Engineer: The target is a VOC domain-containing protein: MTTIKIANAQFWVHDQDEALAFYTDKLGWEVRADVTMEAWSFRWLCVGPPGGDGPALVLMPVPRQPMLDETASAQLSDLVAKGAGGTLFLETDDCKAAYDELSARGVEFNDPPTAQPYGIDTSFRDPSGNNIRLTQVMEFDPDRG

The starting design is a 63-residue helical minibinder: MTREELLAKLREKVKQMYIAFAGATDAEGEAFMRSQSGRQMFYALFMLLNNDDLEDLLRLLEQ

Predicted starting complex, target first:
Amino acid sequence: MTTIKIANAQFWVHDQDEALAFYTDKLGWEVRADVTMEAWSFRWLCVGPPGGDGPALVLMPVPRQPMLDETASAQLSDLVAKGAGGTLFLETDDCKAAYDELSARGVEFNDPPTAQPYGIDTSFRDPSGNNIRLTQVMEFDPDRG
Amino acid sequence: MTREELLAKLREKVKQMYIAFAGATDAEGEAFMRSQSGRQMFYALFMLLNNDDLEDLLRLLEQ
């Protein structure tokens, strides 16, 4: 039977070492792949939550020549920094506990865990400006938020 | 050179660079290239490049 799976999601990042440190040291994620093609200054860097076979997040540098010229590359870098990059939606079984743990490790959240009809959520950005929304999904209750 | 011929040459170059990077055998390099991560890495390197760009990358490795 034919199956389709999401294999990876991808973020543009400004600095792969900085991004790696954020996802591993602060989020507690594992490295799924870290392979460098030195002759082309290309690093294939994938991270993801520990112990999972699920999708990985590919941390790619903002493209430059020959993929994008210098002007387009700078424009994309700036847009990511301003929050126009990607959004990753994460689930947790306890949003407040995750918020407390990640805050203690230095993650700066945009808002505290907030009740919504669909559960409790909060959000933050990675060092490049990519958006991450963290949700504790609960039974729908239109009066919760 | 056709795009297919260019990509075949680049695949061999990528495999050899992986082998050198990882200290791998040829069989381990081929297994990596066939793996999900290896295939996705290969796409990420080249999928947005036209044939002139691919030829330029090959030329860099042959200097």

Where do they meet?

Analyst: The binder covers target strands bearing Val35, Met37, Phe42 and Trp44, along with loops bearing Trp40, Pro66 and Met67. All structures and binding effects here are computed, not measured. Each design edits the parent, meaning the best binder so far, and is compared with it.

Engineer: What happens to binding with p.Phe46Trp?

Analyst: It likely goes down, so the parent stays. Binder Phe46, in helix 3, rests against target Trp40, and with tryptophan there the complex cannot be modelled reliably. The larger ring may not fit.

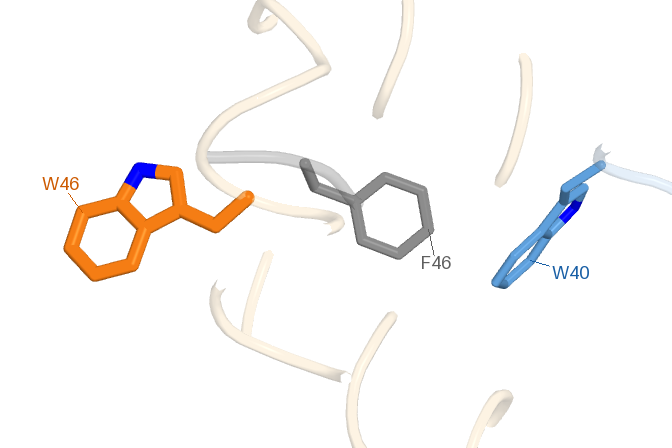
The p.Phe46Trp edit beside target Trp40, with the old side chain gray, the new one orange and the target blue. In every panel, a dashed line is a polar contact in that particular model; only those that persist from model to model count as bonds in the text.

Engineer: Should p.Leu57Met bind worse than the parent?

Analyst: No, it is predicted to bind better, and it becomes the parent. In binder helix 4, methionine keeps leucine's contact with target Trp40 and adds a backbone hydrogen bond to it. The flexible, unbranched side chain may let the ring settle closer to the helix.

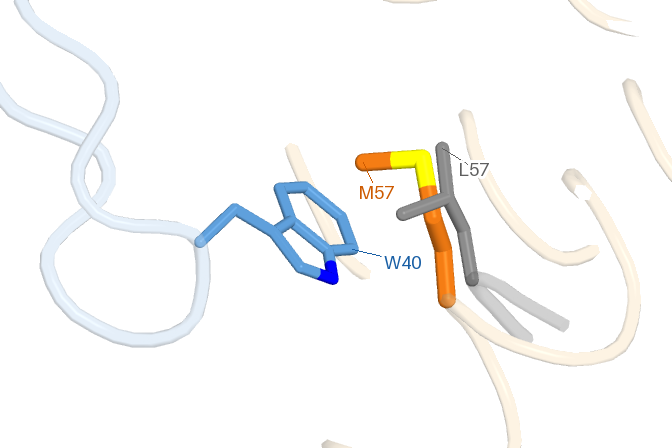
The p.Leu57Met edit next to target Trp40.

Engineer: Does p.Ser37Phe make the binder stick better?

Analyst: No, predicted binding is far worse. Binder Ser37, in helix 3, hydrogen-bonds to target Trp44, while this design finds no convincing placement. Phenylalanine cannot make that bond and probably crowds the strands.

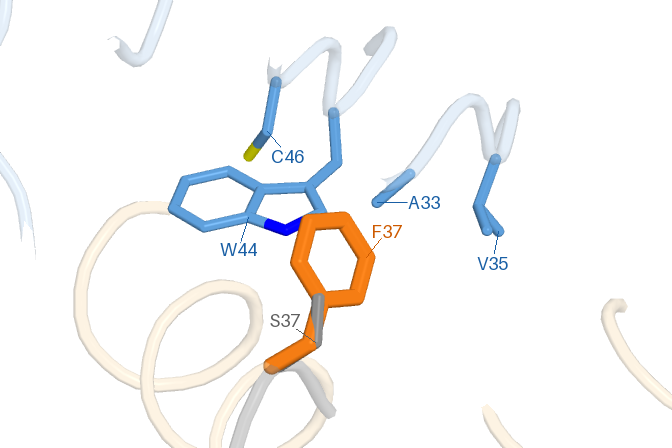
The p.Ser37Phe design laid onto the parent's pose, near target Ala33, Val35, Trp44 and Cys46.

Engineer: Relative to the parent, is p.Gln36Ser tighter or looser?

Analyst: Neither; computed affinity is about the same, so the parent stands. Both side chains only graze target Ala7 from helix 3, so shortening the glutamine presumably costs little.

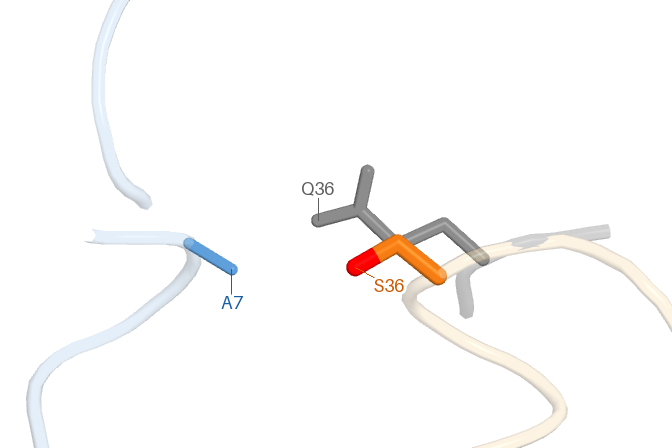
The p.Gln36Ser edit near target Ala7.

Engineer: Is p.Met41Trp worth synthesizing for tighter binding?

Analyst: No, it is expected to bind far worse. Binder Met41, in helix 3, nestles among target Val35, Met37, Phe42 and Trp44. Tryptophan yields no dependable complex, suggesting that this hydrophobic pocket cannot hold a large, rigid ring.

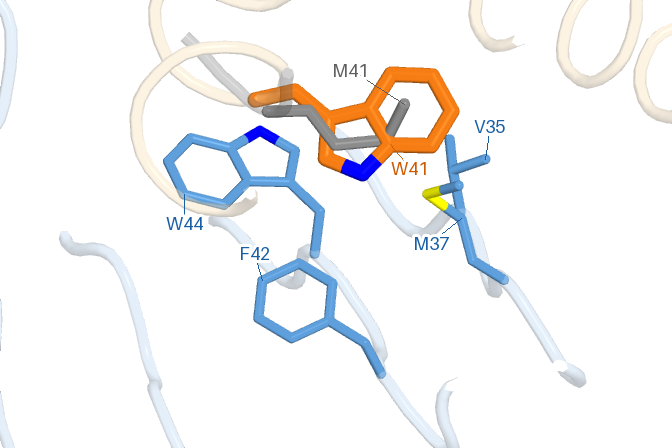
The p.Met41Trp edit among target Val35, Met37, Phe42 and Trp44.

Engineer: What does p.Gln36Trp do to binding?

Analyst: Predicted binding goes down. Tryptophan lies against target Ala7, which binder Gln36 only brushes. The contacts do not explain the loss, but they show that touching more of the target need not help.

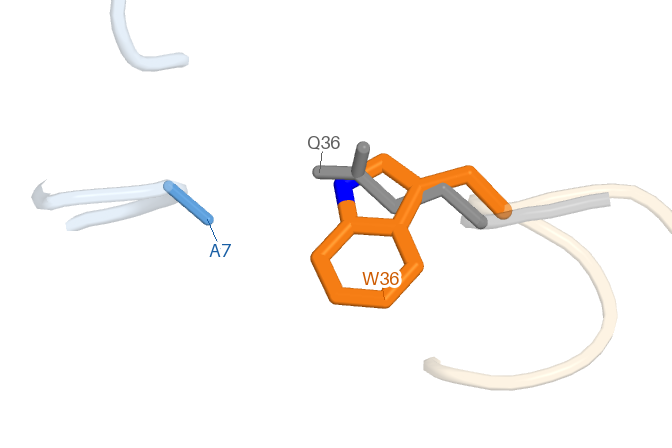
The p.Gln36Trp edit beside target Ala7.

Engineer: Should I expect p.Leu10Phe to bind worse than the parent?

Analyst: Yes, far worse in the prediction. Binder Leu10, in helix 1, touches target Trp40, and the edit leaves the binding arrangement uncertain. Phenylalanine is also hydrophobic, so size or shape is the likelier problem.

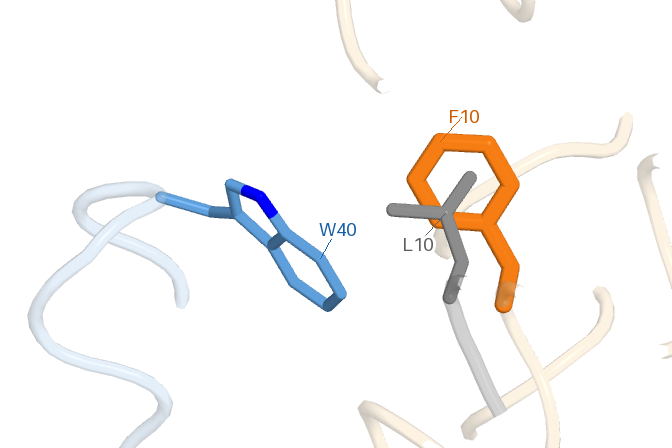
The p.Leu10Phe edit next to target Trp40.

Engineer: Does p.Tyr18Ile + p.Met57Trp improve the binder's grip?

Analyst: No, modelled binding is much weaker. In the parent, Tyr18 in helix 1 meets target Val35, while Met57 touches and hydrogen-bonds to target Trp40. No trustworthy complex emerges with the pair. Isoleucine may reach too little or tryptophan too far, but their effects cannot be separated.

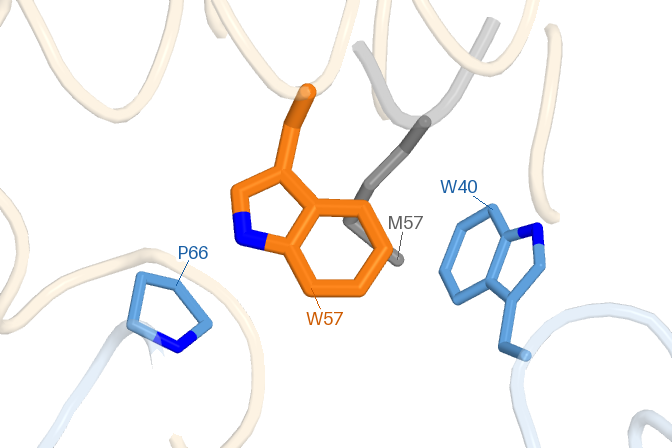
The p.Met57Trp edit with target Trp40 and Pro66.

Engineer: Is p.Leu45Lys a tighter or a looser binder than the parent?

Analyst: Looser, by prediction. Binder Leu45, in helix 3, sits against target Trp40 and Phe42, and the lysine design has no clear position on the target. Burying a charge against those rings probably costs too much lost hydration.

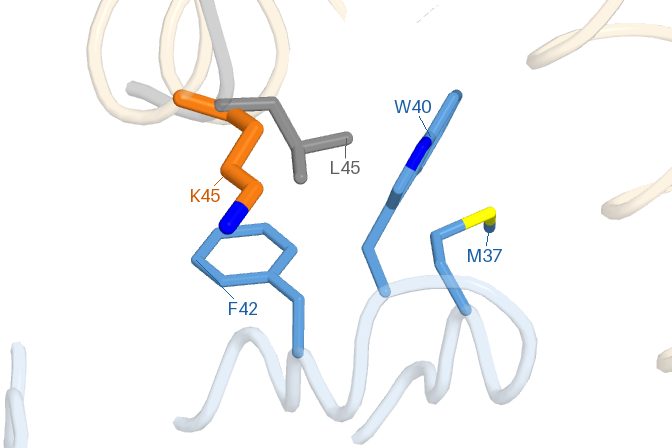
The p.Leu45Lys edit near target Met37, Trp40 and Phe42.

Engineer: If I want tighter binding, is p.Met41Glu worth making?

Analyst: No, computed binding falls sharply. The model cannot place this design reliably. Glutamate would put a charge where binder Met41 fills the pocket of target Val35, Met37, Phe42 and Trp44, which probably offers nothing to balance it.

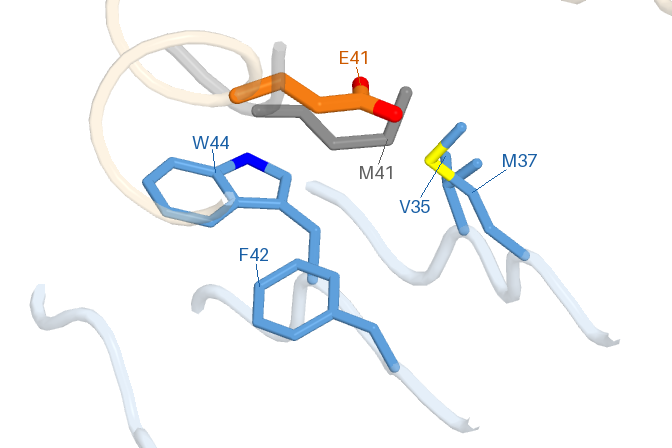
The p.Met41Glu edit among target Val35, Met37, Phe42 and Trp44.

Engineer: What happens to binding with p.Met17Trp?

Analyst: It likely goes down a long way. Binder Met17, in helix 1, leans on target Met37 and Trp40. With tryptophan no credible arrangement appears, perhaps because its bulk collides with the target loop.

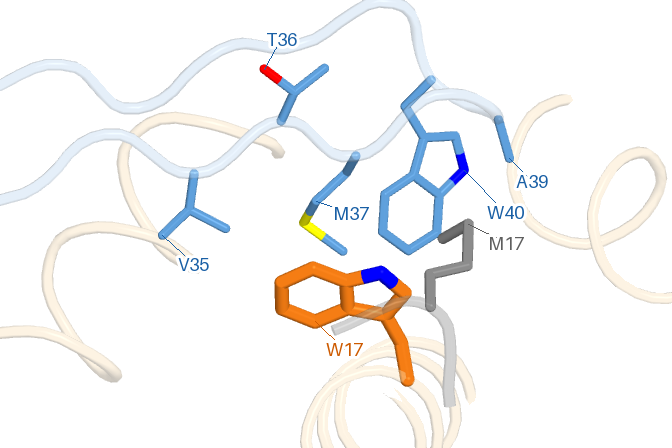
The p.Met17Trp edit near target Val35, Thr36, Met37, Ala39 and Trp40.

Engineer: Should p.Phe21Val bind worse than the parent?

Analyst: Yes, it is predicted to. Binder Phe21, in helix 1, lies along target Asp34, Val35 and Thr36, whereas the valine design's placement is uncertain. A broad ring plausibly covers this strand in a way a short side chain cannot.

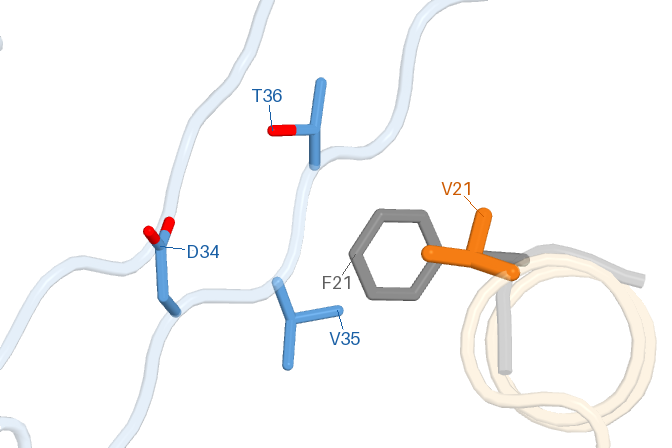
The p.Phe21Val edit beside target Asp34, Val35 and Thr36.

Engineer: Does p.Ser37Met make the binder stick better?

Analyst: No, it makes predicted binding worse. Methionine reaches target Ala33 but gives up serine's hydrogen bond to target Trp44, and binder Phe32 in helix 2 loses touch with target Val35. The new contact apparently does not repay those losses.

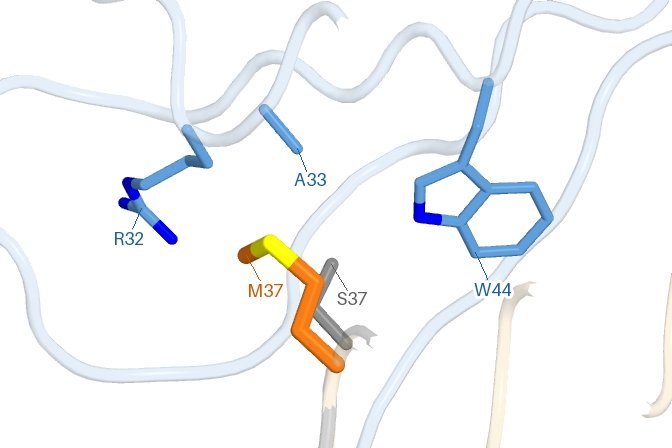
The p.Ser37Met edit with target Arg32, Ala33 and Trp44.

Engineer: Relative to the parent, is p.Met17Gln tighter or looser?

Analyst: Tighter in the model, so it joins p.Leu57Met in the parent. Glutamine keeps the contact with target Met37 and trades the one with Trp40 for hydrogen bonds to the backbone of target Glu38 and Ala39. Binder Leu61 also gains target Ala39, while binder Leu10 loses target Trp40. Glutamine is about as long as methionine, and its amide seems to suit the loop's exposed backbone.

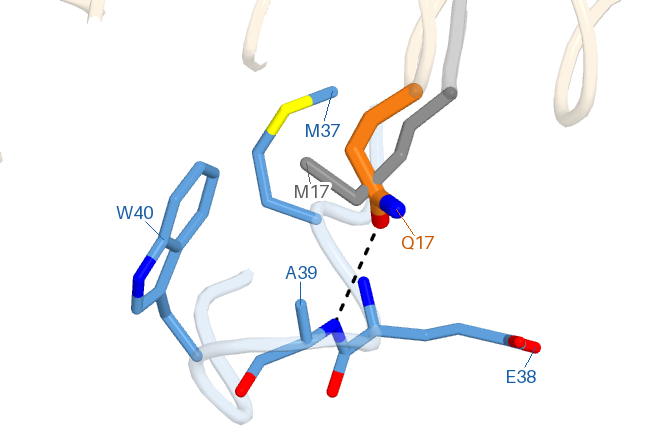
The p.Met17Gln edit beside target Met37, Glu38, Ala39 and Trp40.

Engineer: Is p.Phe46Arg worth synthesizing for higher affinity?

Analyst: No, expected binding is far worse. Replacing binder Phe46, a partner of target Trp40, again leaves no well-defined complex. Since tryptophan also fares poorly, the position seems to favor a nonpolar side chain of phenylalanine's size.

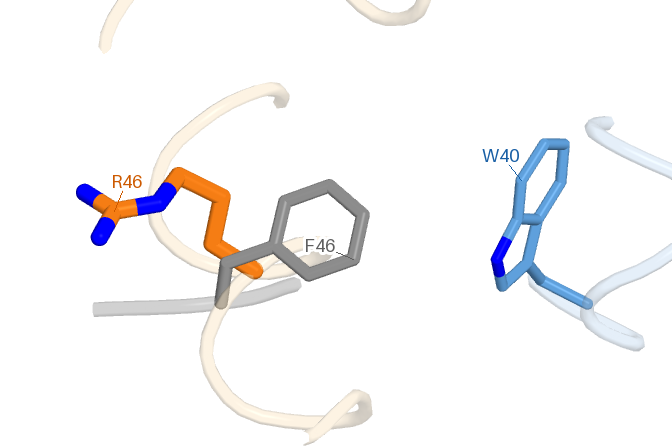
The p.Phe46Arg edit next to target Trp40.

Engineer: What happens to binding with p.Ser37Asp + p.Met41Ile?

Analyst: It likely goes up, and both edits enter the parent. Binder Asp37 keeps the hydrogen bond to target Trp44 and also presses against it. Binder Ile41 retains target Val35, Phe42 and Trp44 but loses target Met37, which binder Phe32 picks up. Binder Gln17 gains target Trp40, and binder Ala44 shifts from target Trp44 to Phe42. A small hydrogen-bond acceptor and a compact hydrophobic residue appear to fit well together, though neither can be credited alone.

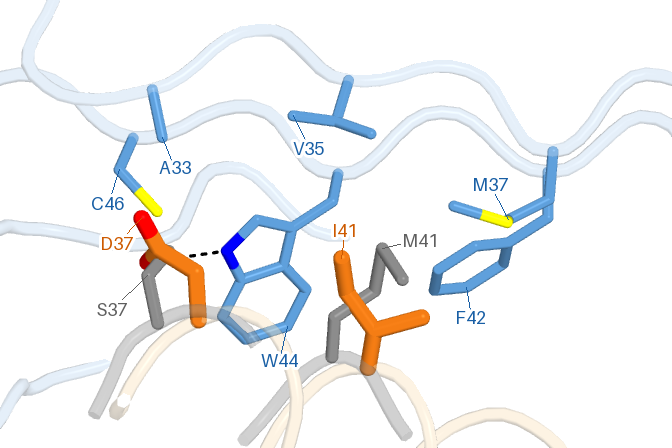
The p.Ser37Asp + p.Met41Ile edits among target Ala33, Val35, Met37, Phe42, Trp44 and Cys46.

Engineer: Should p.Leu61Ala bind worse than the parent?

Analyst: No, it is predicted to bind better, and the edit is kept. In binder helix 4, leucine touches target Ala39 and Trp40, while alanine touches only Trp40. That lost contact does not explain the gain, though a smaller side chain may ease crowding around the ring.

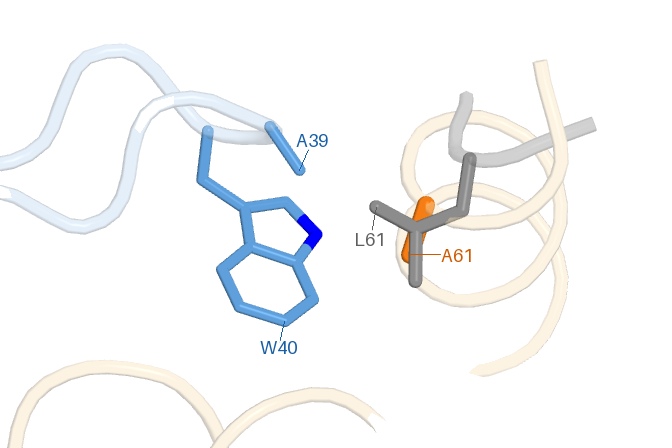
The p.Leu61Ala edit near target Ala39 and Trp40.

Engineer: Which design ranks best overall?

Analyst: The one carrying p.Met17Gln + p.Ser37Asp + p.Met41Ile + p.Leu57Met + p.Leu61Ala. It is predicted to bind far better than the start, with a confidently modelled interface. Its sequence is: MTREELLAKLREKVKQQYIAFAGATDAEGEAFMRSQDGRQIFYALFMLLNNDDLEDMLRLAEQ

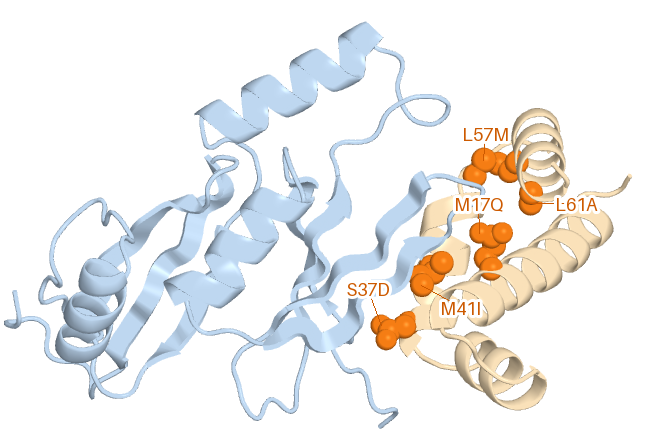
The whole final complex, with the target pale blue, the binder pale orange and side chains that differ from the start as orange spheres.

Engineer: What does this target want from a binder?

Analyst: The predictions favor a close, mostly hydrophobic fit around target Trp40, supplied by binder residues including Val14, Leu45, Phe46, a flexible Met57 and a small Ala61. On the strands, they favor a medium-sized hydrophobic residue at binder position 41, against target Val35, Met37, Phe42 and Trp44, and a broad ring at binder position 21.

Polar groups are favored where they have partners: binder Gln17 with the backbone of target Glu38 and Ala39, and a small hydrogen-bonding residue at binder position 37 with target Trp44. Binder Gln40 also hydrogen-bonds to target Asn8, though no edit tests it.

On the binder, the predictions argue against tryptophan at 17, 36, 41 or 46, phenylalanine at 10, bulky residues at 37, valine at 21, and charged residues such as glutamate at 41, lysine at 45 or arginine at 46.